# A helical minibinder for FabZ

The target is the fatty acid synthesis enzyme 3-hydroxyacyl-[acyl-carrier-protein] dehydratase FabZ, from a Vulcanimicrobiota bacterium: MDILQLMTVLPHRYPFLLIDRITSFERHKRAAGYKNLTMNEPFFQGHFPGYPLMPGVLMIEALAQLGGTIILGPDDFRRRTALLTGIDKAKFRRPVVPGDRLDMETELIRRRSGMGWVSAEAKVEGKLACTAELMFSVGAVADFVWDASVLHS

The starting binder has 70 residues in three helices: GRPLTPRQRAIVRRGELLAEASLRAEGVPGVRVFAEILRRLVRRTRNEERRFAYEQALRSTELLAREASQ

Co-folded model of the target and the binder:
Amino acid sequence: MDILQLMTVLPHRYPFLLIDRITSFERHKRAAGYKNLTMNEPFFQGHFPGYPLMPGVLMIEALAQLGGTIILGPDDFRRRTALLTGIDKAKFRRPVVPGDRLDMETELIRRRSGMGWVSAEAKVEGKLACTAELMFSVGAVADFVWDASVLHS
Amino acid sequence: GRPLTPRQRAIVRRGELLAEASLRAEGVPGVRVFAEILRRLVRRTRNEERRFAYEQALRSTELLAREASQ
Repeated sequence: MDILQLMTVLPHRYPFLLIDRITSFERHKRAAGYKNLTMNEPFFQGHFPGYPLMPGVLMIEALAQLGGTIILGPDDFRRRTALLTGIDKAKFRRPVVPGDRLDMETELIRRRSGMGWVSAEAKVEGKLACTAELMFSVGAVADFVWDASVLHS
Repeated sequence: GRPLTPRQRAIVRRGELLAEASLRAEGVPGVRVFAEILRRLVRRTRNEERRFAYEQALRSTELLAREASQ
């Protein structure tokens, strides 16, 4: 799933679309994808001068975007959204810098009554950078996500 | 203030979850980074309804950073 296909299933846009490609997808089971980090990422401006580091909060946001895709069915993308309702056990194991590829995997570990629990991990060169457990519920309106599309007007 | 719409509440709630996770994982410095990201969103968002939601998420994040610094 390339970026053009991703833009049909995720509402996020620059600078908050944090997935470049989905490489594996099994609805209601698991998804894998990645983001390339370049020196031109807007969040490296000021984080930190002379010492660029990806903010941990954006690693979690990237995992949440990926994890949200496995909660929804094909028809759900048009009428529903995965609402993030919990973040648990977030850990940052190593820094992520320009030149890295952030490889992400999410797996649905439990689903009950419109709720989903997702195990999430991100790696650089096969080593853990971030892990978290994410909880989602299915909402009725697709407009519930963060959208920075106005930054392009 | 005025009541938030369901859309606005979802934006604010996601911001609160991200800020709380940032505090646990990276401490006050992590929360301050997230606050700066939110300030940029507020400054650049022209849609009033969405901007107000980002402002509420920012205020909540700033309060969290302040309380955690004490």

The site spans a target helix bearing Val57, Leu58, Ile60 and Glu61, a strand running from Leu83 to Ile87, loops carrying Phe16, His47 and Phe92, and a tail that includes Phe144 and Trp146. Nothing here is measured in a laboratory: every structure and outcome is a computed prediction. Swaps are always in the binder, and each variant is built from, and compared with, the best design so far, called the incumbent.

## The first helix and its surroundings

The first variant combines Arg14Tyr, Leu17His and Leu18Val. Arg14 forms a salt bridge with target Glu61, Leu17 lies along the target strand, and Leu18 meets target Val57, Ile60 and Ile87. Swapping in these three is predicted to leave a weaker binder, with no reliable placement on the target. Losing the charge pair or the leucines' nonpolar fit could each be responsible.

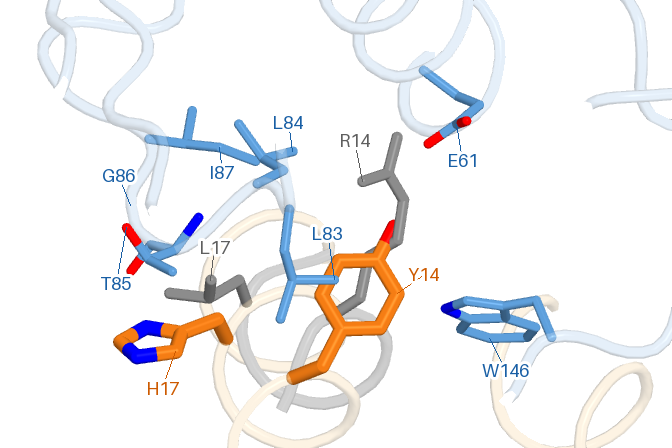
Arg14Tyr and Leu17His near target Glu61, Trp146 and Leu83 to Ile87, with old side chains gray, new ones orange and target residues blue. In every panel, a dashed line is a polar contact in that particular model; the description keeps to bonds found in a majority of the models.

Ser22Val alters a residue that only grazes target Val57. When it goes in, predicted affinity rises sharply, and this variant becomes the incumbent. Val22 packs against Val57, although binder Arg40 loses its hydrogen bond to the backbone of target Pro42. Valine probably suits this nonpolar spot better than a small hydroxyl group does.

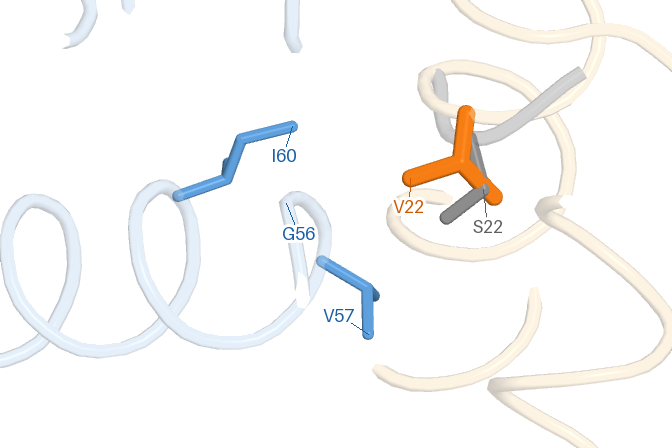
Ser22Val beside target Gly56, Val57 and Ile60.

Next come Arg24Met, Phe34Tyr, Arg40Gln and Glu49Met. Arg24 hydrogen-bonds to the backbone of target Ile87, Phe34 rests on target Val57, Arg40 brushes the target's Pro42 loop, and Glu49 has no steady partner. Carrying these, the binder is predicted to be far weaker than the incumbent, and its position becomes uncertain. Methionine cannot replace arginine's hydrogen bond, though that is only one possible cause.

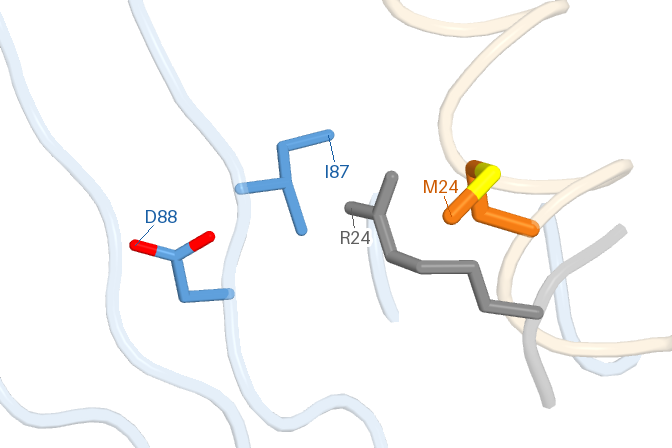
Arg24Met near target Ile87 and Asp88, overlaid on the earlier design's pose.

Ala10Met enlarges a side chain that sits against target Phe144. The computed call is a large weakening, with no dependable bound arrangement. The likely explanation is that the space by the tail accommodates a methyl group but not a long side chain.

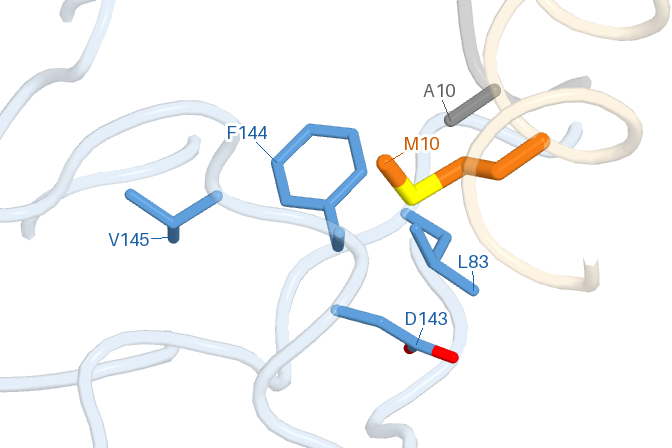
Ala10Met among target Leu83 and Asp143 to Val145, overlaid on the earlier design's pose.

## The target's strand and central helix

Another variant joins Arg13Glu, Leu17Arg, Ile37Leu and Leu41Gly. Arg13 skims the target strand and Leu17 packs along it, while Ile37 touches target Pro55 and Leu58, and Leu41 touches target Pro15 and Phe16. In this binder, the swaps greatly reduce predicted binding and leave the docking unresolved. A charge at 17 and a helix-loosening glycine at 41 are both plausible culprits.

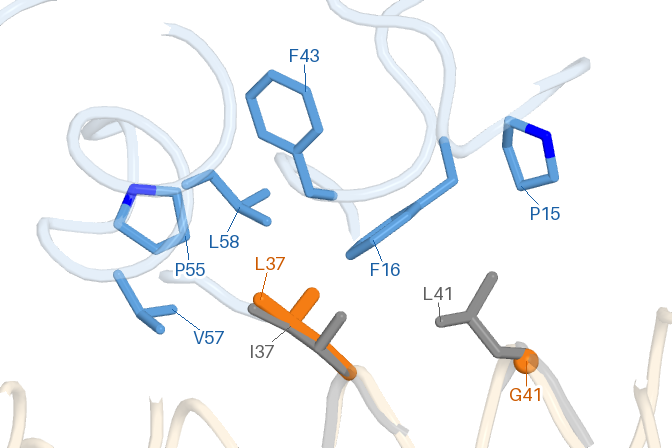
Ile37Leu and Leu41Gly near target Pro15, Phe16, Pro55 and Leu58, overlaid on the earlier design's pose.

Leu17Gln changes only the residue covering target Leu84, Thr85, Gly86 and Ile87. Predicted affinity after this swap stands far below the incumbent's, and no trustworthy complex emerges. Glutamine is similar in size to leucine but polar, which suggests that the strand favors a nonpolar cover.

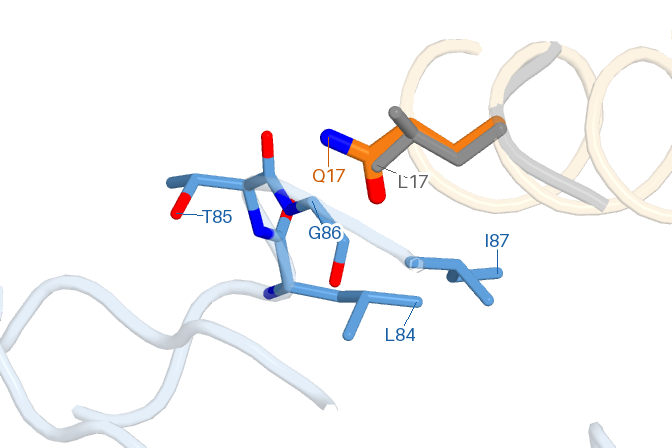
Leu17Gln over target Leu84 to Ile87, overlaid on the earlier design's pose.

Leu18Tyr, Ala21Thr and Glu49Leu arrive together. Leu18 contacts target Val57, Ile60, Glu61 and Ile87, Ala21 also meets Ile87, and Glu49 has no lasting contact. These swaps are expected to leave a much weaker binder. Tyr18 keeps the old contacts, reaches target Leu84 and hydrogen-bonds to Glu61, while Thr21 stays on Ile87 and Leu49 remains free. Elsewhere, binder Ile37 gains target Phe16, but binder Leu17 and Arg24 lose their contacts with Ile87, and binder Leu41 leaves target Pro15. The larger side chains may wedge the helix away from the strand, so a new hydrogen bond need not mean a better fit.

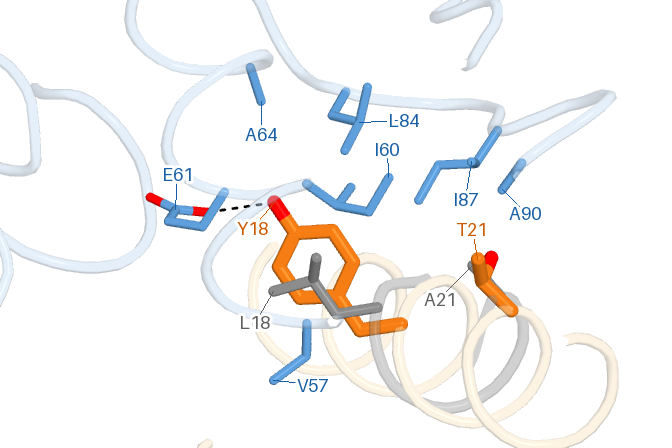
Leu18Tyr and Ala21Thr among target Val57, Ile60, Glu61, Leu84 and Ile87.

The next set is Phe34Ser, Ile37Thr, Asn47Ser and Arg50Asp. Phe34 and Ile37 together cover target Pro55, Val57 and Leu58, whereas Asn47 and Arg50 make no steady contact. With these in place, computed affinity falls steeply and the binder finds no settled position. Small polar residues at 34 and 37 probably leave the nonpolar patch poorly covered.

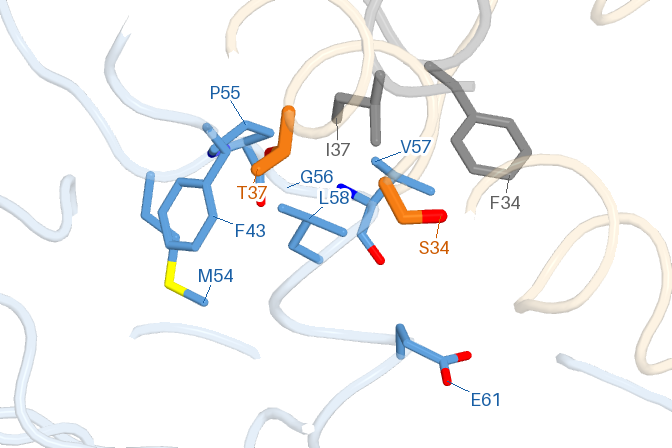
Ile37Thr and Phe34Ser near target Pro55, Val57 and Leu58, overlaid on the earlier design's pose.

Arg7Tyr, Leu17Phe, Arg24Asn and Arg50Phe follow. Arg7 lies along target Phe144 to Trp146 and hydrogen-bonds to the Val145 backbone. Leu17 and Arg24 engage the target strand, and Arg50 has no regular partner. Carrying all four, the binder is predicted to be far weaker, with no credible docking. Both tail and strand contacts are altered, so the cause cannot be assigned.

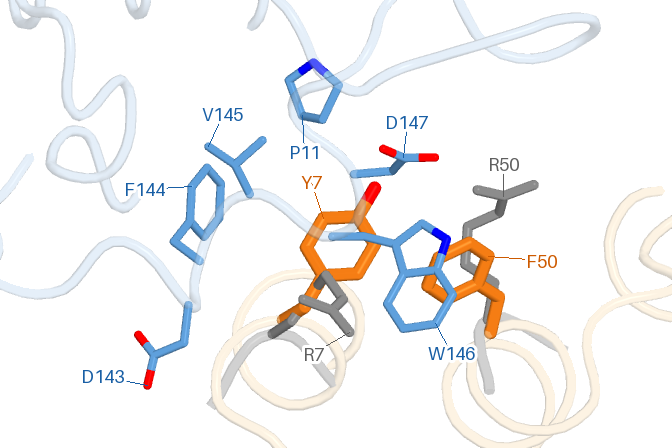
Arg7Tyr and Arg50Phe near target Pro11 and Asp143 to Asp147, overlaid on the earlier design's pose.

Leu17Phe is then made alone, at the contact with target Leu84 to Ile87. The prediction is greatly weakened binding, again without a reliable placement. This swap could therefore account for the preceding result by itself. Since both glutamine and phenylalanine fare badly, the position appears to need leucine's shape as well as its nonpolar character.

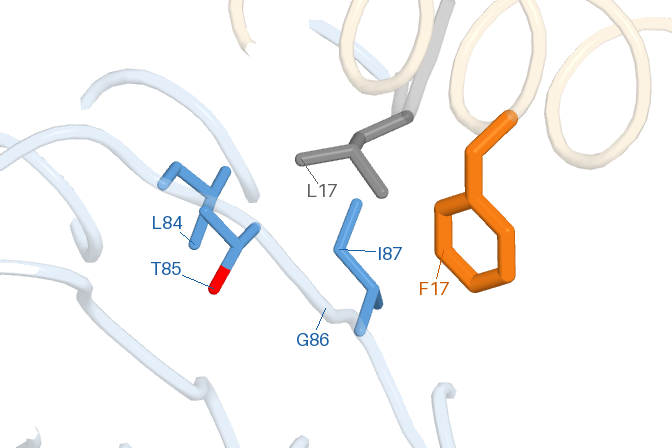
Leu17Phe against target Leu84, Thr85, Gly86 and Ile87.

## The target's tail

Arg50Leu replaces a third-helix residue that has no steady target contact. In this binder, the swap boosts predicted binding, and the variant takes over as incumbent. Leu50 has no steady contact either, so the contacts do not explain the gain.

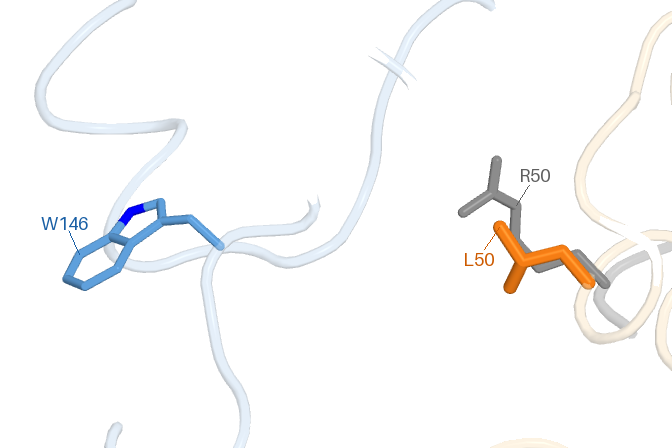
Arg50Leu with target Trp146.

The following variant carries Arg7Ala, Gly30Gln and Asn47Asp. In the incumbent, Arg7 packs on target Phe144, Gly30 has no persistent partner, and Asn47 grazes target Val150. Modelled affinity after these swaps stands above the incumbent's, and all three are kept. Ala7 rests on target Asp143 and Phe144, forming a backbone-to-backbone hydrogen bond with Asp143. Gln30 hydrogen-bonds to target His47, Asp47 brushes target Ala148 and His152, and binder Leu50 now meets target Asp147. A closer approach to the tail and the new bond to His47 may both help, but neither is tested separately.

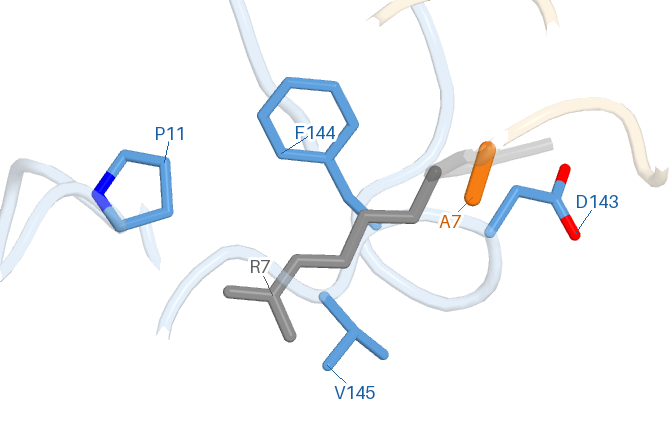
Arg7Ala beside target Pro11 and Asp143 to Val145.

## The loops flanking the central helix

Glu26Gln removes the charge from a residue lying against target Phe92. The swap is predicted to leave a weaker binder. Gln26 still lies against Phe92, so the contacts offer no explanation.

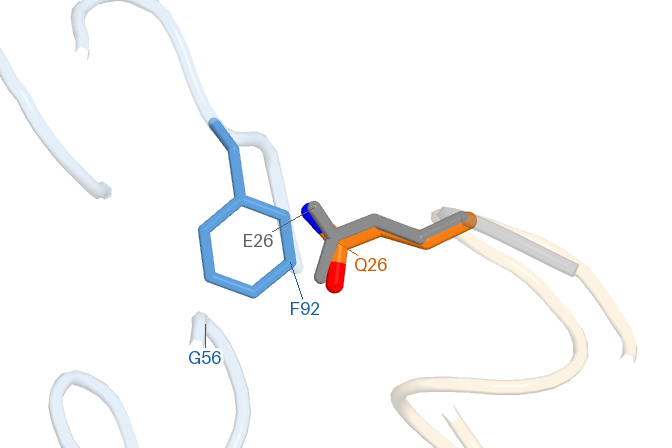
Glu26Gln near target Gly56 and Phe92.

Leu17Met, Phe34Ile, Arg44Gln and Leu50Val come next. The old residues touch, respectively, the target's strand, its Val57, its Tyr14, and its Trp146 and Asp147. When these go in, predicted affinity drops heavily and the binder's position is left undefined. Position 17 is a suspect given its earlier sensitivity, but the smaller side chains at 34 and 50 could also loosen the fit.

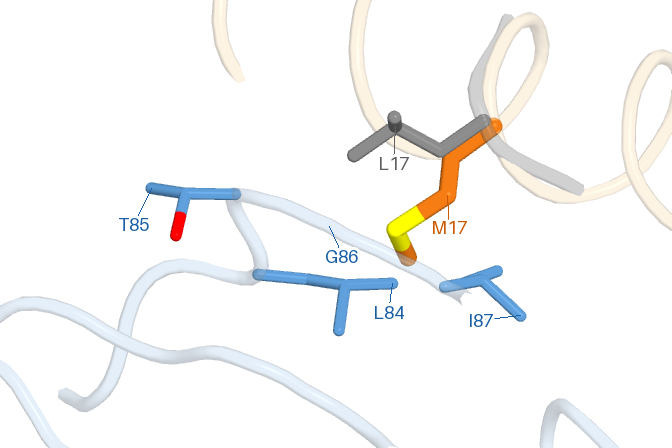
Leu17Met along target Leu84 to Ile87, overlaid on the earlier design's pose.

Another combination is Ala25Ser, Arg44Gln, Glu48Gly and Leu50Ala. Ala25 sits on target Ala90 and Phe92, Arg44 on target Tyr14, and Leu50 on target Trp146 and Asp147, while Glu48 has no stable contact. Carrying these, the binder is expected to be weaker than the incumbent. Ser25 keeps its partners and Gly48 gains none, but Gln44 merely skims target Pro15 and Ala50 loses the tail. Reduced packing at 44 and 50 is a plausible cause.

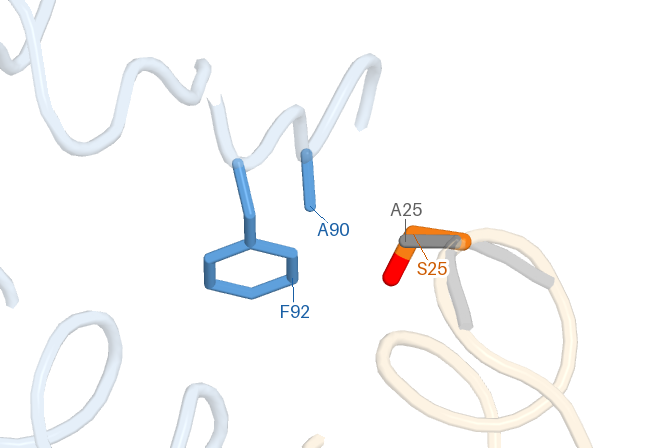
Ala25Ser against target Ala90 and Phe92.

## Across the strand, tail and Phe16 loop

Arg24Asp, Asp47Ser and Leu50Asp alter the hydrogen bond to the backbone of target Ile87, a glancing touch on target Ala148 and His152, and the packing on target Trp146 and Asp147. Binding is computed to be much weakened, with no convincing complex. Aspartate cannot donate a hydrogen bond as arginine does, and at 50 it may repel target Asp147.

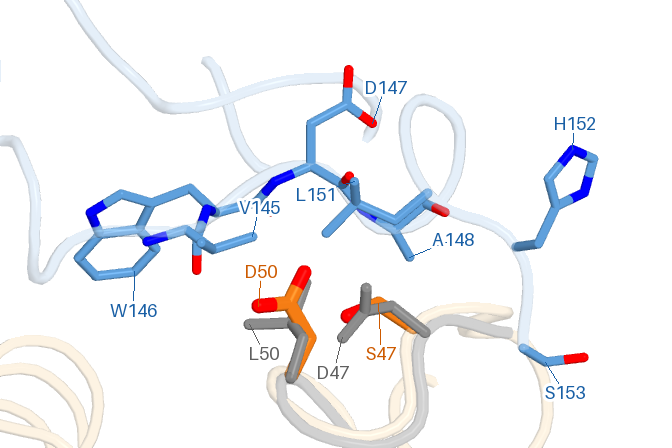
Leu50Asp and Asp47Ser near target Val145 to Ala148 and Leu151 to Ser153, overlaid on the earlier design's pose.

Arg14Met, Leu18Phe and Glu26Leu replace the salt bridge partner of target Glu61, the leucine between the target's helix and Ile87, and a contact with target Phe92. Together they strongly reduce predicted binding, and no dependable arrangement remains. Methionine cannot pair with Glu61, and a ring at 18 may crowd the strand, as tyrosine might have done.

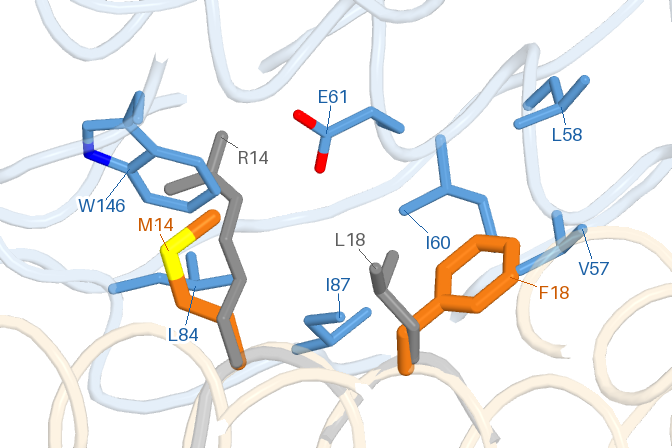
Leu18Phe and Arg14Met among target Val57, Ile60, Glu61, Leu84 and Ile87, overlaid on the earlier design's pose.

Ile11Val, Gly15Ala, Glu26Gln and Leu41Trp are also tried together. Ile11 touches target Trp146, Gly15 has no steady partner, Glu26 meets target Phe92, and Leu41 rests on target Pro15 and Phe16. Predicted affinity after these swaps stands above the incumbent's, and all four are kept. Val11 shifts to target Phe144, Ala15 remains free, Gln26 stays on Phe92, and Trp41 spans target Phe16 and Leu58.

The tail contacts also rearrange. Binder Ala7 gains target Ala142, binder Gln8 gains target Phe144, and binder Asp47 hydrogen-bonds to the backbone of target Val145. Binder Arg14 and Leu50 let go of target Trp146 and Asp147, respectively. Tryptophan may fill its nonpolar patch better, and alanine may steady the helix, but neither is isolated. Glu26Gln was unfavorable alone, so its presence here is no evidence that it helps.

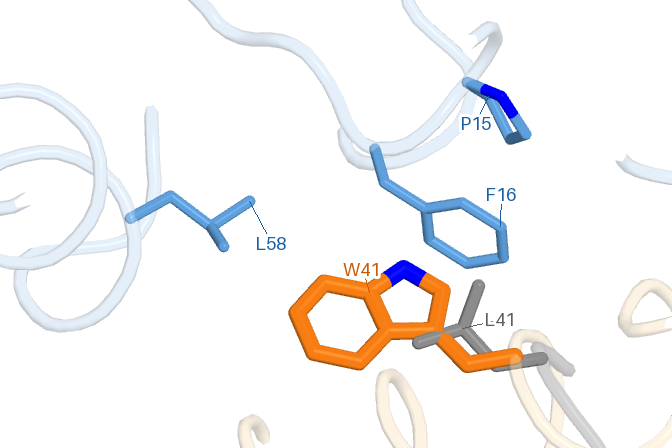
Leu41Trp beside target Pro15, Phe16 and Leu58.

## The whole interface

This last variant is the best overall, with a confidently modelled interface and far stronger predicted binding than the start. It carries Arg7Ala, Ile11Val, Gly15Ala, Ser22Val, Glu26Gln, Gly30Gln, Leu41Trp, Asn47Asp and Arg50Leu.

Its sequence is: GRPLTPAQRAVVRRAELLAEAVLRAQGVPQVRVFAEILRRWVRRTRDEELRFAYEQALRSTELLAREASQ

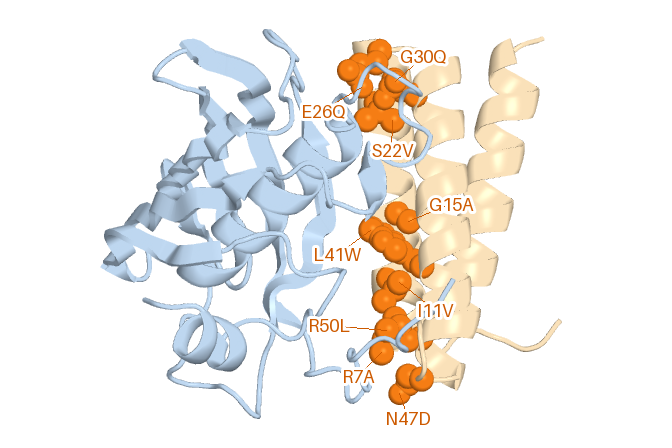
The final complex, with the target pale blue, the binder pale orange and side chains that differ from the start as orange spheres.

The predictions favor a closely fitted, nonpolar first helix. Single swaps give the clearest guidance for the binder: leucine at 17 over the target strand, valine at 22 against target Val57, and a small residue at 10 near the tail. Leucine is also preferred to arginine at 50, where it ends up on target Phe144 and Trp146.

Combined swaps give less certain support for keeping binder Arg14 paired with target Glu61, binder Leu18 and Ala21 against target Ile87, and a hydrogen-bond donor such as arginine at 24. On the binder's second helix, the favored design sets nonpolar Phe34, Ile37 and Trp41 over target Val57, Pro55, Leu58 and Phe16. Polar contacts join binder Gln30 to target His47 and binder Asp47 to the tail's backbone.

The predictions argue against polar or aromatic residues at binder position 17 and added bulk at 10. More tentatively, they disfavor rings at 18, small polar residues at 34 and 37, and loss of the salt bridge to target Glu61.